The binder studied here covers a surface near the C-terminal end of TusB, a sulfurtransferase complex subunit from Neptuniibacter, where a helix lies beside the last strand. It is a 122-residue nanobody, with binding loops CDR1, CDR2 and CDR3. Every structure and binding effect described is computed rather than measured.

Target sequence: MTLHILNKSPSNTGVIKDMLQAVSENDSILMMEDAAYFVLEAHVAVFGSLPKSVQLYALSPDIEARGLSSKTPSIITLIDDKGFVQLCCDNSKTVSWF

Starting nanobody: QVQLQESGGGLVQAGGSLRLSCAASGTTISINVVGWYRQAPGKERELVAGINNRGTTVYADSVKGRFTISRDNAKNTVYLQMNSLKPEDTAVYYCAVPLLRGSRGGRGYNYWGQGTQVTVSS

Here is the predicted structure of the unmutated complex.
Amino acid sequence: MTLHILNKSPSNTGVIKDMLQAVSENDSILMMEDAAYFVLEAHVAVFGSLPKSVQLYALSPDIEARGLSSKTPSIITLIDDKGFVQLCCDNSKTVSWF
Amino acid sequence: QVQLQESGGGLVQAGGSLRLSCAASGTTISINVVGWYRQAPGKERELVAGINNRGTTVYADSVKGRFTISRDNAKNTVYLQMNSLKPEDTAVYYCAVPLLRGSRGGRGYNYWGQGTQVTVSS
Repeated sequence: MTLHILNKSPSNTGVIKDMLQAVSENDSILMMEDAAYFVLEAHVAVFGSLPKSVQLYALSPDIEARGLSSKTPSIITLIDDKGFVQLCCDNSKTVSWF
Repeated sequence: QVQLQESGGGLVQAGGSLRLSCAASGTTISINVVGWYRQAPGKERELVAGINNRGTTVYADSVKGRFTISRDNAKNTVYLQMNSLKPEDTAVYYCAVPLLRGSRGGRGYNYWGQGTQVTVSS
């Protein structure tokens, strides 16, 4: 299982396409920094082609800093900084898409 | 090339203290998540403490109040201060960077140190 970590906004389509091609079943995606904007309805659909087993996370400080708390769909699990450190440490591989 | 070098292990009596160091090269420690892990003989490796780029820390329940993770950005080093040591703290201690930031092409991978032995005698 691999944790994919993304910090680029939805406008960075090349990085997003590369990441989506690398994601496999049972992988996780963590959206941090400007990737928080992927929670918006217009952008979250990009994940629709991924296997159902892929878990979607967003870092709650980044969501809150951008005013996105009320706009985060239930398919995205918000985690705090402690959850971030734990998620990174629990996965056998991590890949950053910066 | 990223390298992590642990130091500061050794033999100490119960109730004593040790300070472990994780010196990094090839990456900047302050922009990364850094974790201290330990593995006792016959047991699985467990997270002891972690620190992220914002300075947020986490600790295993078994070490809360006794161990402190910190970093010195000028020395590119992360520390684990271990106080009130117990025989059950005996293990090989590793530092790791589970998320490497600053890689070209937007990719980073996890790296592990070689480990340092801590032995706590009763």

Numbering runs sequentially along each chain, not by an antibody scheme. Residues belong to the binder unless marked as the target's. Each mutant is compared with the baseline, the best design so far, beginning with a starting nanobody that the modelling cannot place reliably on the target.

## Mutant 1: Val33Ala

Val33Ala leaves the nanobody a weaker predicted binder. Trimming this CDR1 side chain reduces its hydrophobic surface, but neither version docks convincingly, so contacts cannot explain the loss.

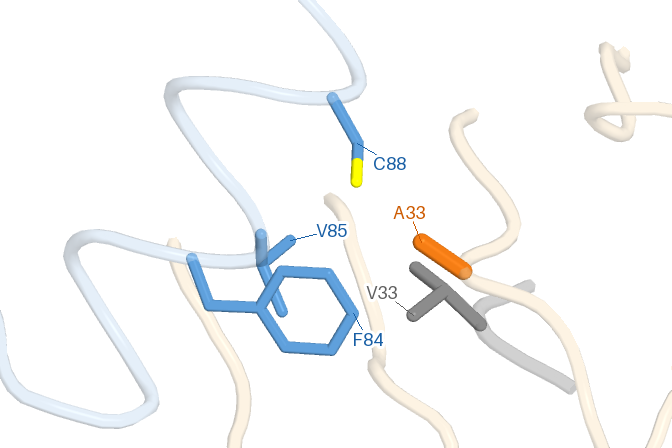
Val33Ala near target Phe84, Val85 and Cys88, with the old side chain gray, the new one orange and target residues blue. Dashes in these pictures mark polar contacts in a single prediction; the text goes by what most predictions agree on, which may be fewer bonds.

## Mutant 2: Thr56Leu and Gly106Ser

Following Thr56Leu and Gly106Ser, the complex shows impaired predicted binding. CDR2 trades a hydroxyl for hydrocarbon and CDR3 loses a flexible glycine. Placement stays uncertain, leaving the cause unknown.

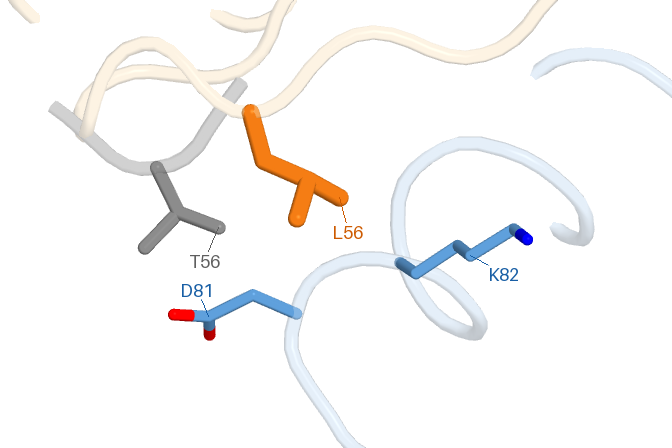
Thr56Leu with target Asp81 and Lys82.

## Mutant 3: Gly50Arg and Gly108Ser

Introduced together, Gly50Arg and Gly108Ser are a computed setback for binding. Both add side chains where there were none, in CDR2 and CDR3 respectively, but there is still no trustworthy interface to interpret.

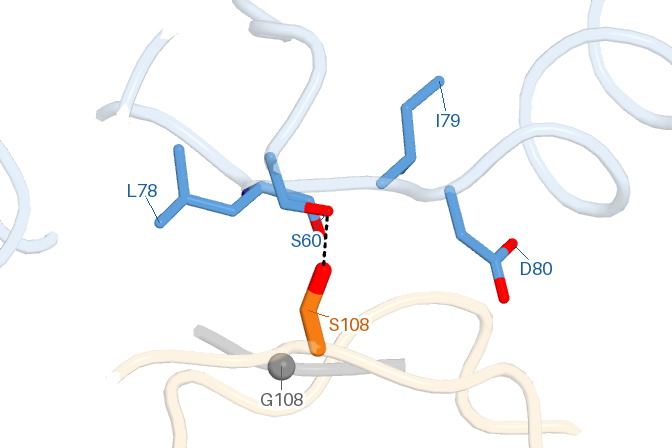
Gly108Ser with target Ser60, Leu78, Ile79 and Asp80, the old binder overlaid on the new pose.

## Mutant 4: Pro98Phe and Arg101Lys

For Pro98Phe with Arg101Lys, the computed verdict is stabilizing for binding. A credible complex now appears. In CDR3, Phe98 rests against target Cys88, Cys89 and Thr94, while Lys101 lies against the target's own Phe98. An aromatic ring plausibly suits this largely nonpolar spot between helix and strand, though neither substitution is tested alone. Both enter the baseline.

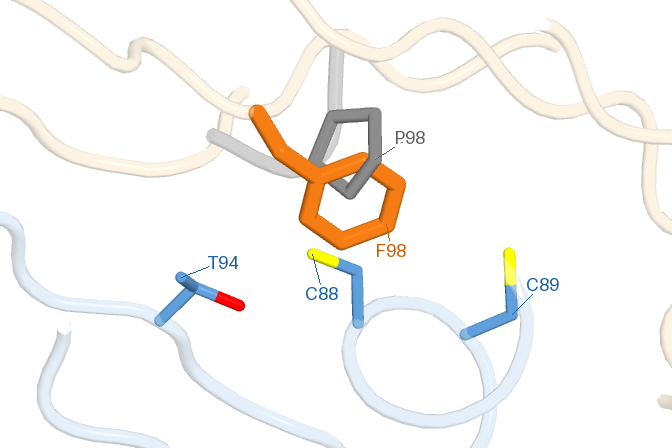
Pro98Phe with target Cys88, Cys89 and Thr94.

## Mutant 5: Arg54Lys and Asn110Asp

Arg54Lys with Asn110Asp makes predicted binding weaker. In the baseline, Arg54 of CDR2 forms salt bridges with target Asp62 and Asp81. Asn110 of CDR3 hydrogen-bonds to the backbone of target Ser92 and Thr94 and touches target Lys93. The mutant no longer docks reliably, perhaps because a carboxylate sits poorly near backbone carbonyls, or because lysine spans acidic groups less well than arginine.

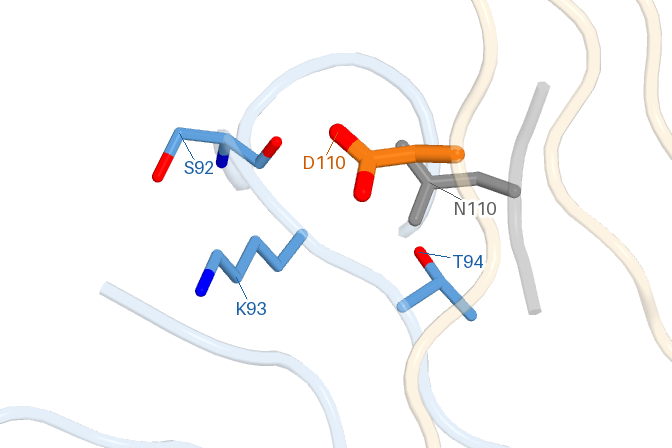
Asn110Asp with target Ser92, Lys93 and Thr94.

## Mutant 6: Asn52Ile and Arg54Ser

Asn52Ile and Arg54Ser leave a binder that is expected to be weaker. Asn52 in CDR2 had touched target Val85, and serine lacks the charge and reach for Arg54's salt bridges. Losing those bridges may explain why the placement becomes doubtful, but isoleucine could contribute.

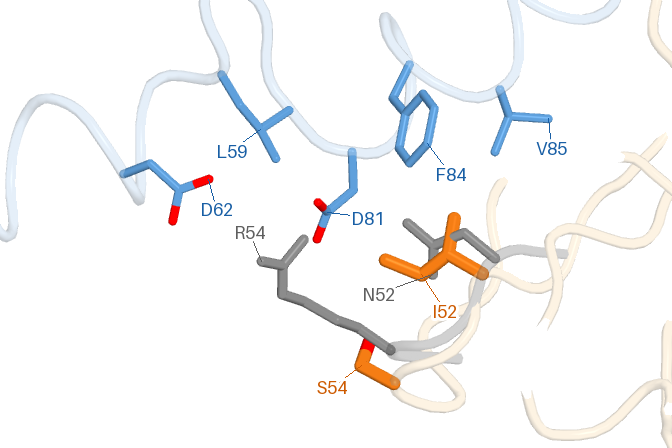
Asn52Ile and Arg54Ser with target Leu59, Asp62, Asp81, Phe84 and Val85.

## Mutant 7: Arg54Lys and Val58Ile

Following Arg54Lys and Val58Ile, modelled binding is essentially unchanged. Lys54 keeps the salt bridge to target Asp81 but not to target Asp62. In CDR2, Ile58 retains valine's contacts with target Lys82 and Val85 and also reaches target Gln86. A loss and a gain may cancel, or lysine may be adequate, which would implicate Asp110 in mutant 5. The baseline stands.

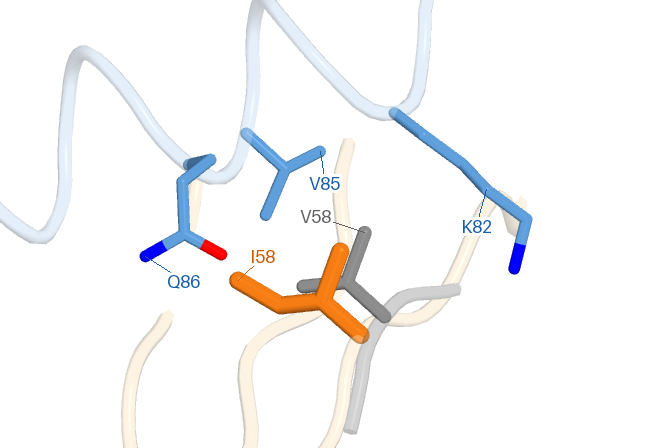
Val58Ile with target Lys82, Val85 and Gln86.

## Mutant 8: Gly102Phe and Tyr109Ser

Introduced into CDR3, Gly102Phe and Tyr109Ser are roughly neutral for predicted binding. Position 102 only grazes target Phe98, with or without a ring. Tyr109 had leaned on target Val95, whereas serine just brushes target Lys93 and Thr94. The tyrosine therefore seems dispensable in this pairing, but neither substitution is kept.

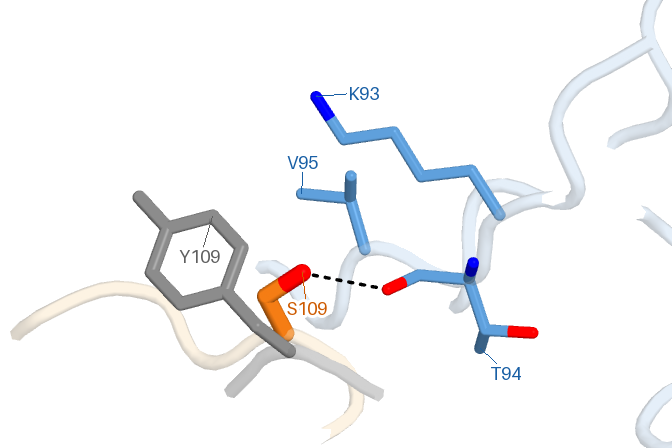
Tyr109Ser with target Lys93, Thr94 and Val95.

## Mutant 9: Ile31Asp

For Ile31Asp, the computed verdict is strongly stabilizing for binding. Neither side chain at this CDR1 position makes lasting contact with the target. Elsewhere, Gly106 gains a backbone-to-backbone hydrogen bond with target Phe98, while Lys101 loses touch with that residue. The effect appears indirect, possibly through loop conformation, and the contacts do not explain its size. Asp31 joins the baseline.

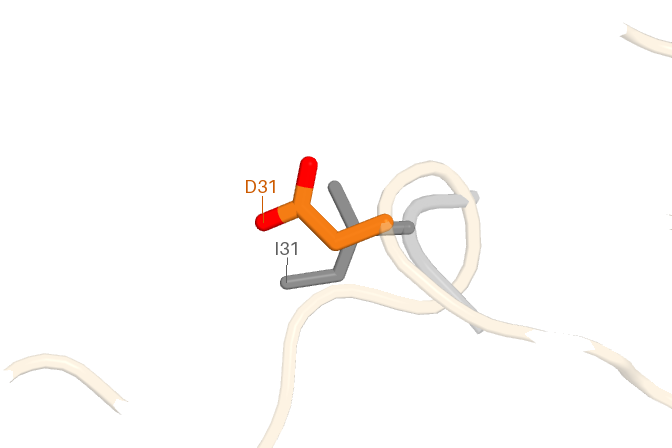
Ile31Asp, with no target residue close enough to be drawn.

## Mutant 10: Thr56Asp and Tyr109Val

Thr56Asp with Tyr109Val makes predicted binding much weaker. Thr56 had nestled against target Asp81 and Lys82, and aspartate now puts a negative charge beside the former. Val109 only skims target Thr94 and Val95. Leu47 and Leu100 gain contacts, but Val33, Asn52 and Phe98 each lose some grip on the target helix. Since mutant 8 tolerated losing the tyrosine, repulsion is the likelier cause.

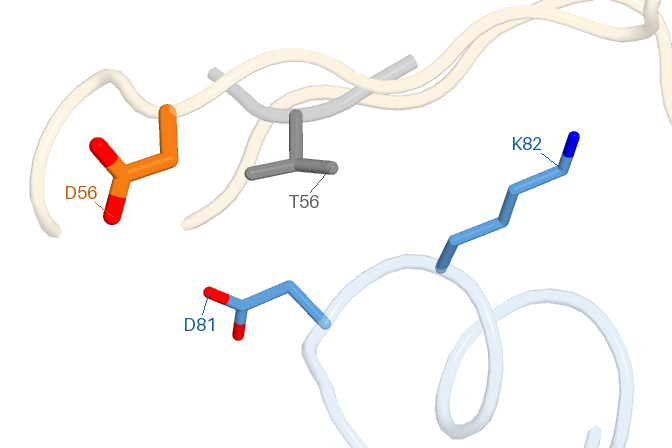
Thr56Asp with target Asp81 and Lys82.

## Mutant 11: Arg107Tyr and Gly108Ala

Arg107Tyr and Gly108Ala leave the nanobody a weaker binder in the model. Tyr107 keeps arginine's contact with target Trp97 and adds target Val95. Ala108 preserves the backbone hydrogen bond with target Ser96 and touches target Phe98, and Leu100 and Tyr109 gain contacts too. These gains do not explain the decline; arginine's charge or glycine's flexibility may matter more.

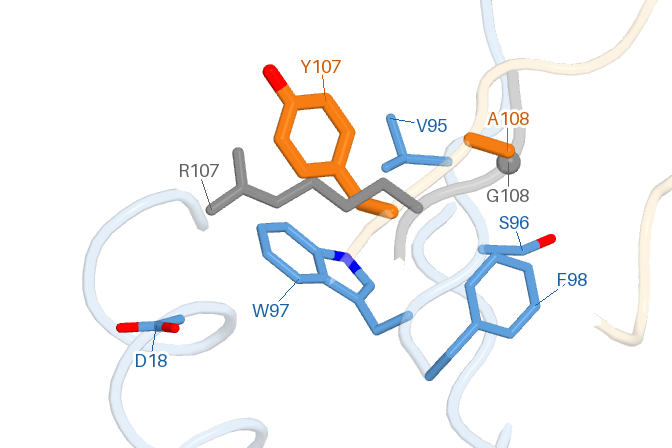
Arg107Tyr and Gly108Ala with target Asp18, Val95, Ser96, Trp97 and Phe98.

## Mutant 12: Asn52Leu

Following Asn52Leu, the complex shows severely impaired predicted binding. In this baseline, Asn52 hydrogen-bonds to target Asp81 and contacts target Phe84 and Val85. Leucine touches target Asp81 and Phe84 but loses the bond and the valine contact. The binder shifts: Val33, Tyr37 and Leu47 engage target Val85, while Val33, Leu47 and Thr56 let go of target Cys88, Cys89 and Lys82, respectively. Leucine seems to fit poorly in this setting.

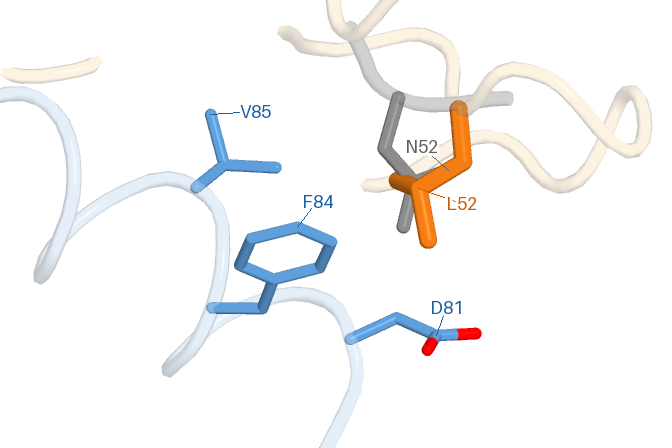
Asn52Leu with target Asp81, Phe84 and Val85.

## Mutant 13: Gly108Arg and Tyr109Arg

Introduced side by side, Gly108Arg and Tyr109Arg are a major predicted setback for binding. Arg108 touches target Lys93 and gives up the backbone bond with target Ser96. Arg109 pairs its backbone with target Thr94 instead of resting on target Val95. Gly106 loses its bond with target Phe98, and Arg107 leaves target Trp97. The bulky, charged pair apparently pulls CDR3 out of register with the strand.

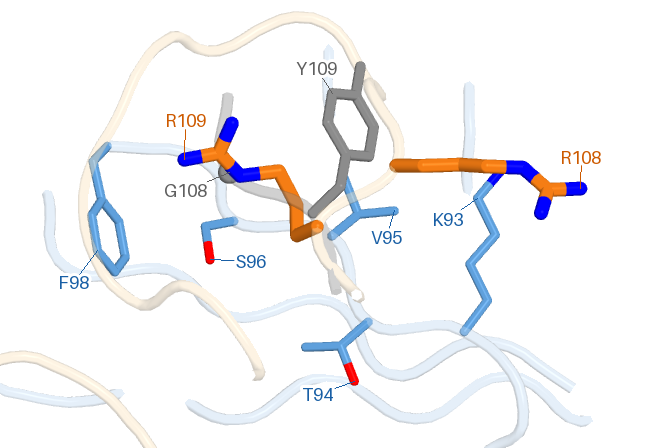
Gly108Arg and Tyr109Arg with target Lys93, Thr94, Val95, Ser96 and Phe98.

## Mutant 14: Leu99Phe and Arg107His

For Leu99Phe with Arg107His, the computed verdict is strongly destabilizing for binding. Position 99 in CDR3 keeps its backbone hydrogen bond to target Ser96. His107 touches target Val95 as well as Trp97, and Tyr109 gains target Lys93. The contacts offer no explanation, although this mutant, like mutant 11, replaces Arg107 with a ring.

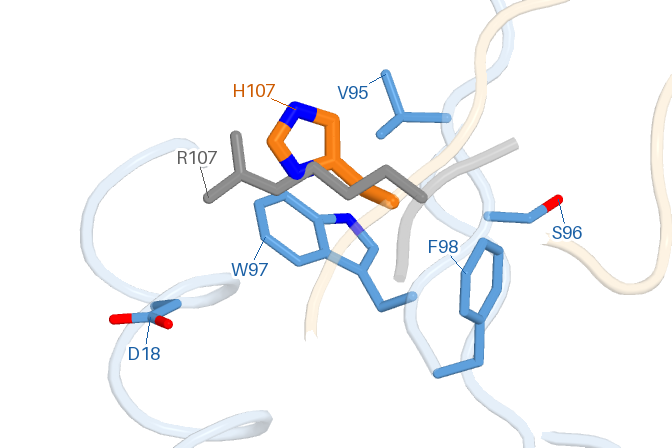
Arg107His with target Asp18, Val95, Ser96, Trp97 and Phe98.

## Mutant 15: Asn52Lys and Gly108Gln

Asn52Lys with Gly108Gln makes modelled binding far weaker. The binder loses its defined position, putting in doubt both Asn52's hold on the target helix and Gly108's bond with target Ser96. Long polar side chains may crowd either site.

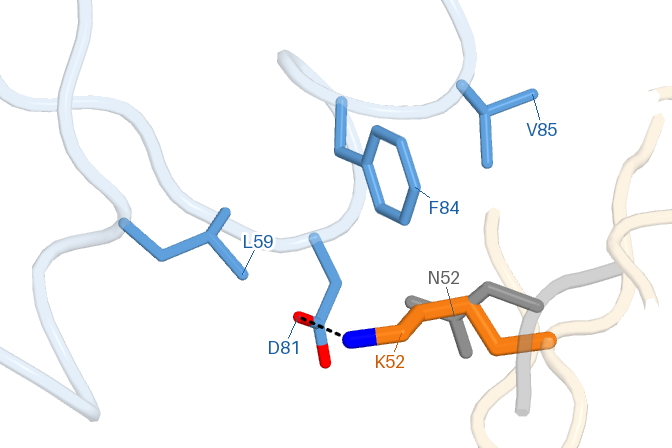
Asn52Lys with target Leu59, Asp81, Phe84 and Val85.

## Mutant 16: Arg54Lys and Gly105Trp

Arg54Lys and Gly105Trp leave a much weaker predicted binder. Arg54 had bridged target Asp62 and Asp81, and Gly105 of CDR3 had lightly touched target Phe98. No dependable arrangement remains. Because lysine was tolerated in mutant 7, the bulky tryptophan is the stronger suspect.

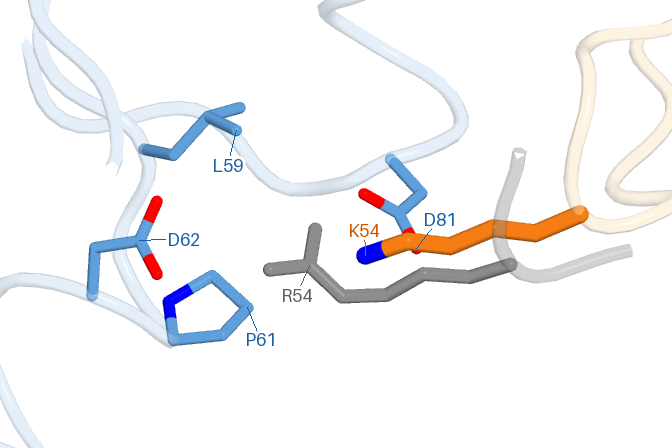
Arg54Lys with target Leu59, Pro61, Asp62 and Asp81.

## Mutant 17: Val33Thr and Arg54Phe

Following Val33Thr and Arg54Phe, computed binding is greatly impaired, and docking becomes uncertain. Threonine brings a hydroxyl to where Val33 met nonpolar target Phe84 and Cys88, while phenylalanine cannot form Arg54's salt bridges. Either mismatch could be responsible.

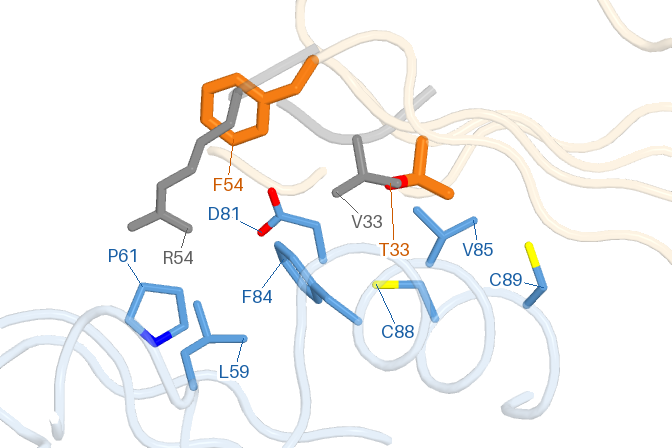
Val33Thr and Arg54Phe with target Leu59, Pro61, Asp81, Phe84, Val85, Cys88 and Cys89.

## Mutant 18: Asn52Leu and Asn110Gly

Introduced together, Asn52Leu and Asn110Gly are a predicted improvement for binding. Leu52 again loses the hydrogen bond, but now contacts target Val85 along with Asp81 and Phe84. Gly110 replaces asparagine's contacts along target Ser92 to Thr94 with a backbone-to-backbone bond to target Thr94. Framework Tyr37 and Leu47 engage target Val85, and Val58 takes over from Thr56 against target Asp81, while Val33 and Leu47 release the target cysteines.

Only Gly110 distinguishes this design from mutant 12, so glycine reverses the outcome when leucine is present, perhaps by letting the binder settle against helix and strand at once. Both substitutions enter the baseline.

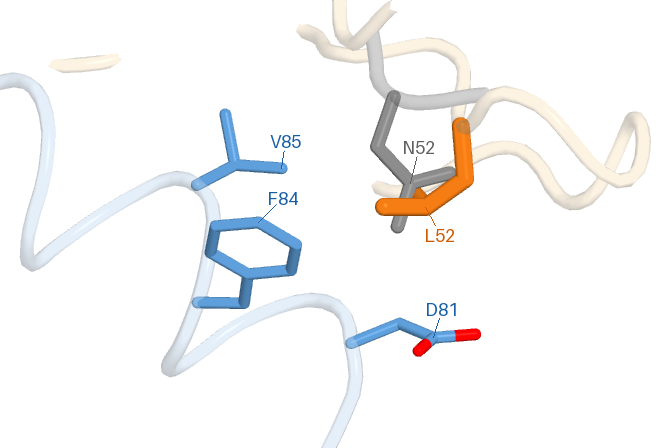
Asn52Leu with target Asp81, Phe84 and Val85.

## Mutant 19: Val58Glu and Leu100Val

For Val58Glu with Leu100Val, the computed verdict is stabilizing for binding. Glu58 stays against target Asp81 and Lys82 but loses target Val85. In CDR3, Val100 keeps the backbone hydrogen bond to target Asn7 and drops the contact with target Met32. Framework Arg45 gains a hydrogen bond to the backbone of target Cys89. Glutamate's charge lies close to target Asp81, a repulsion that target Lys82 may offset, but the contacts do not clearly explain the gain. Both substitutions are kept.

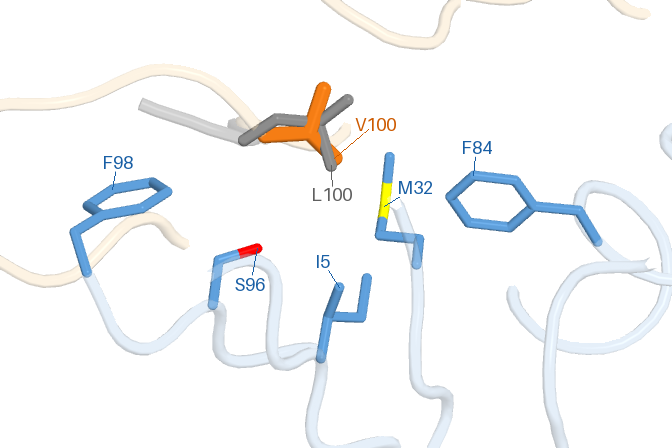
Leu100Val with target Ile5, Met32, Phe84, Ser96 and Phe98.

## What the target wants

Mutant 19 is the best design overall, with a confidently modelled interface and far better predicted binding than the start. It carries Ile31Asp, Asn52Leu, Val58Glu, Pro98Phe, Leu100Val, Arg101Lys and Asn110Gly.

Final nanobody: QVQLQESGGGLVQAGGSLRLSCAASGTTISDNVVGWYRQAPGKERELVAGILNRGTTEYADSVKGRFTISRDNAKNTVYLQMNSLKPEDTAVYYCAVFLVKGSRGGRGYGYWGQGTQVTVSS

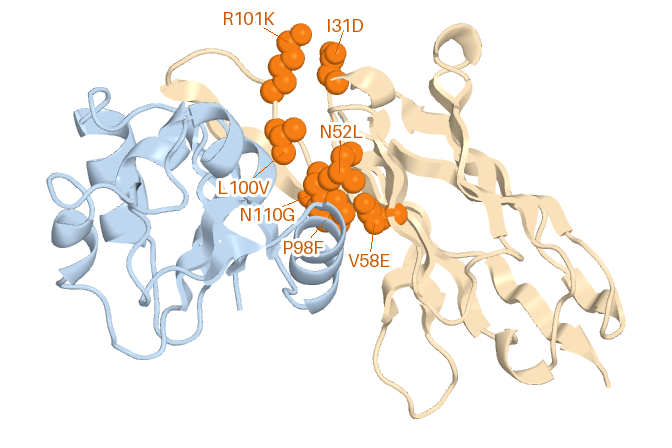
The final complex, with the target pale blue, the binder pale orange and side chains that differ from the start as orange spheres.

On the target helix, the predictions favor nonpolar side chains at Val33, Leu47, Leu52 and Phe98, covering target Phe84, Val85 and Cys88, with Leu52 favored only alongside Gly110. Tyr37 and Arg45 add hydrogen bonds to the helix backbone. Nearby, target Asp81 takes a salt bridge from Arg54 and a hydrogen bond from Thr56, while target Lys82 pairs with framework Asp61 and bonds to the backbone of Tyr59.

Along the target strand, they favor a slender CDR3 that binds through its backbone: Gly105 and Gly106 to target Phe98, Leu99 and Gly108 to target Ser96, and Gly110 to target Thr94. Arg107 and Tyr109 rest on target Trp97 and Val95. Away from the contacts, aspartate is preferred to isoleucine at 31.

The predictions argue against removing the positive charge at 54, putting aspartate at 56 or a ring at 107, and enlarging Gly105, Gly106 or Gly108. These warnings all come from paired substitutions, so each remains an inference.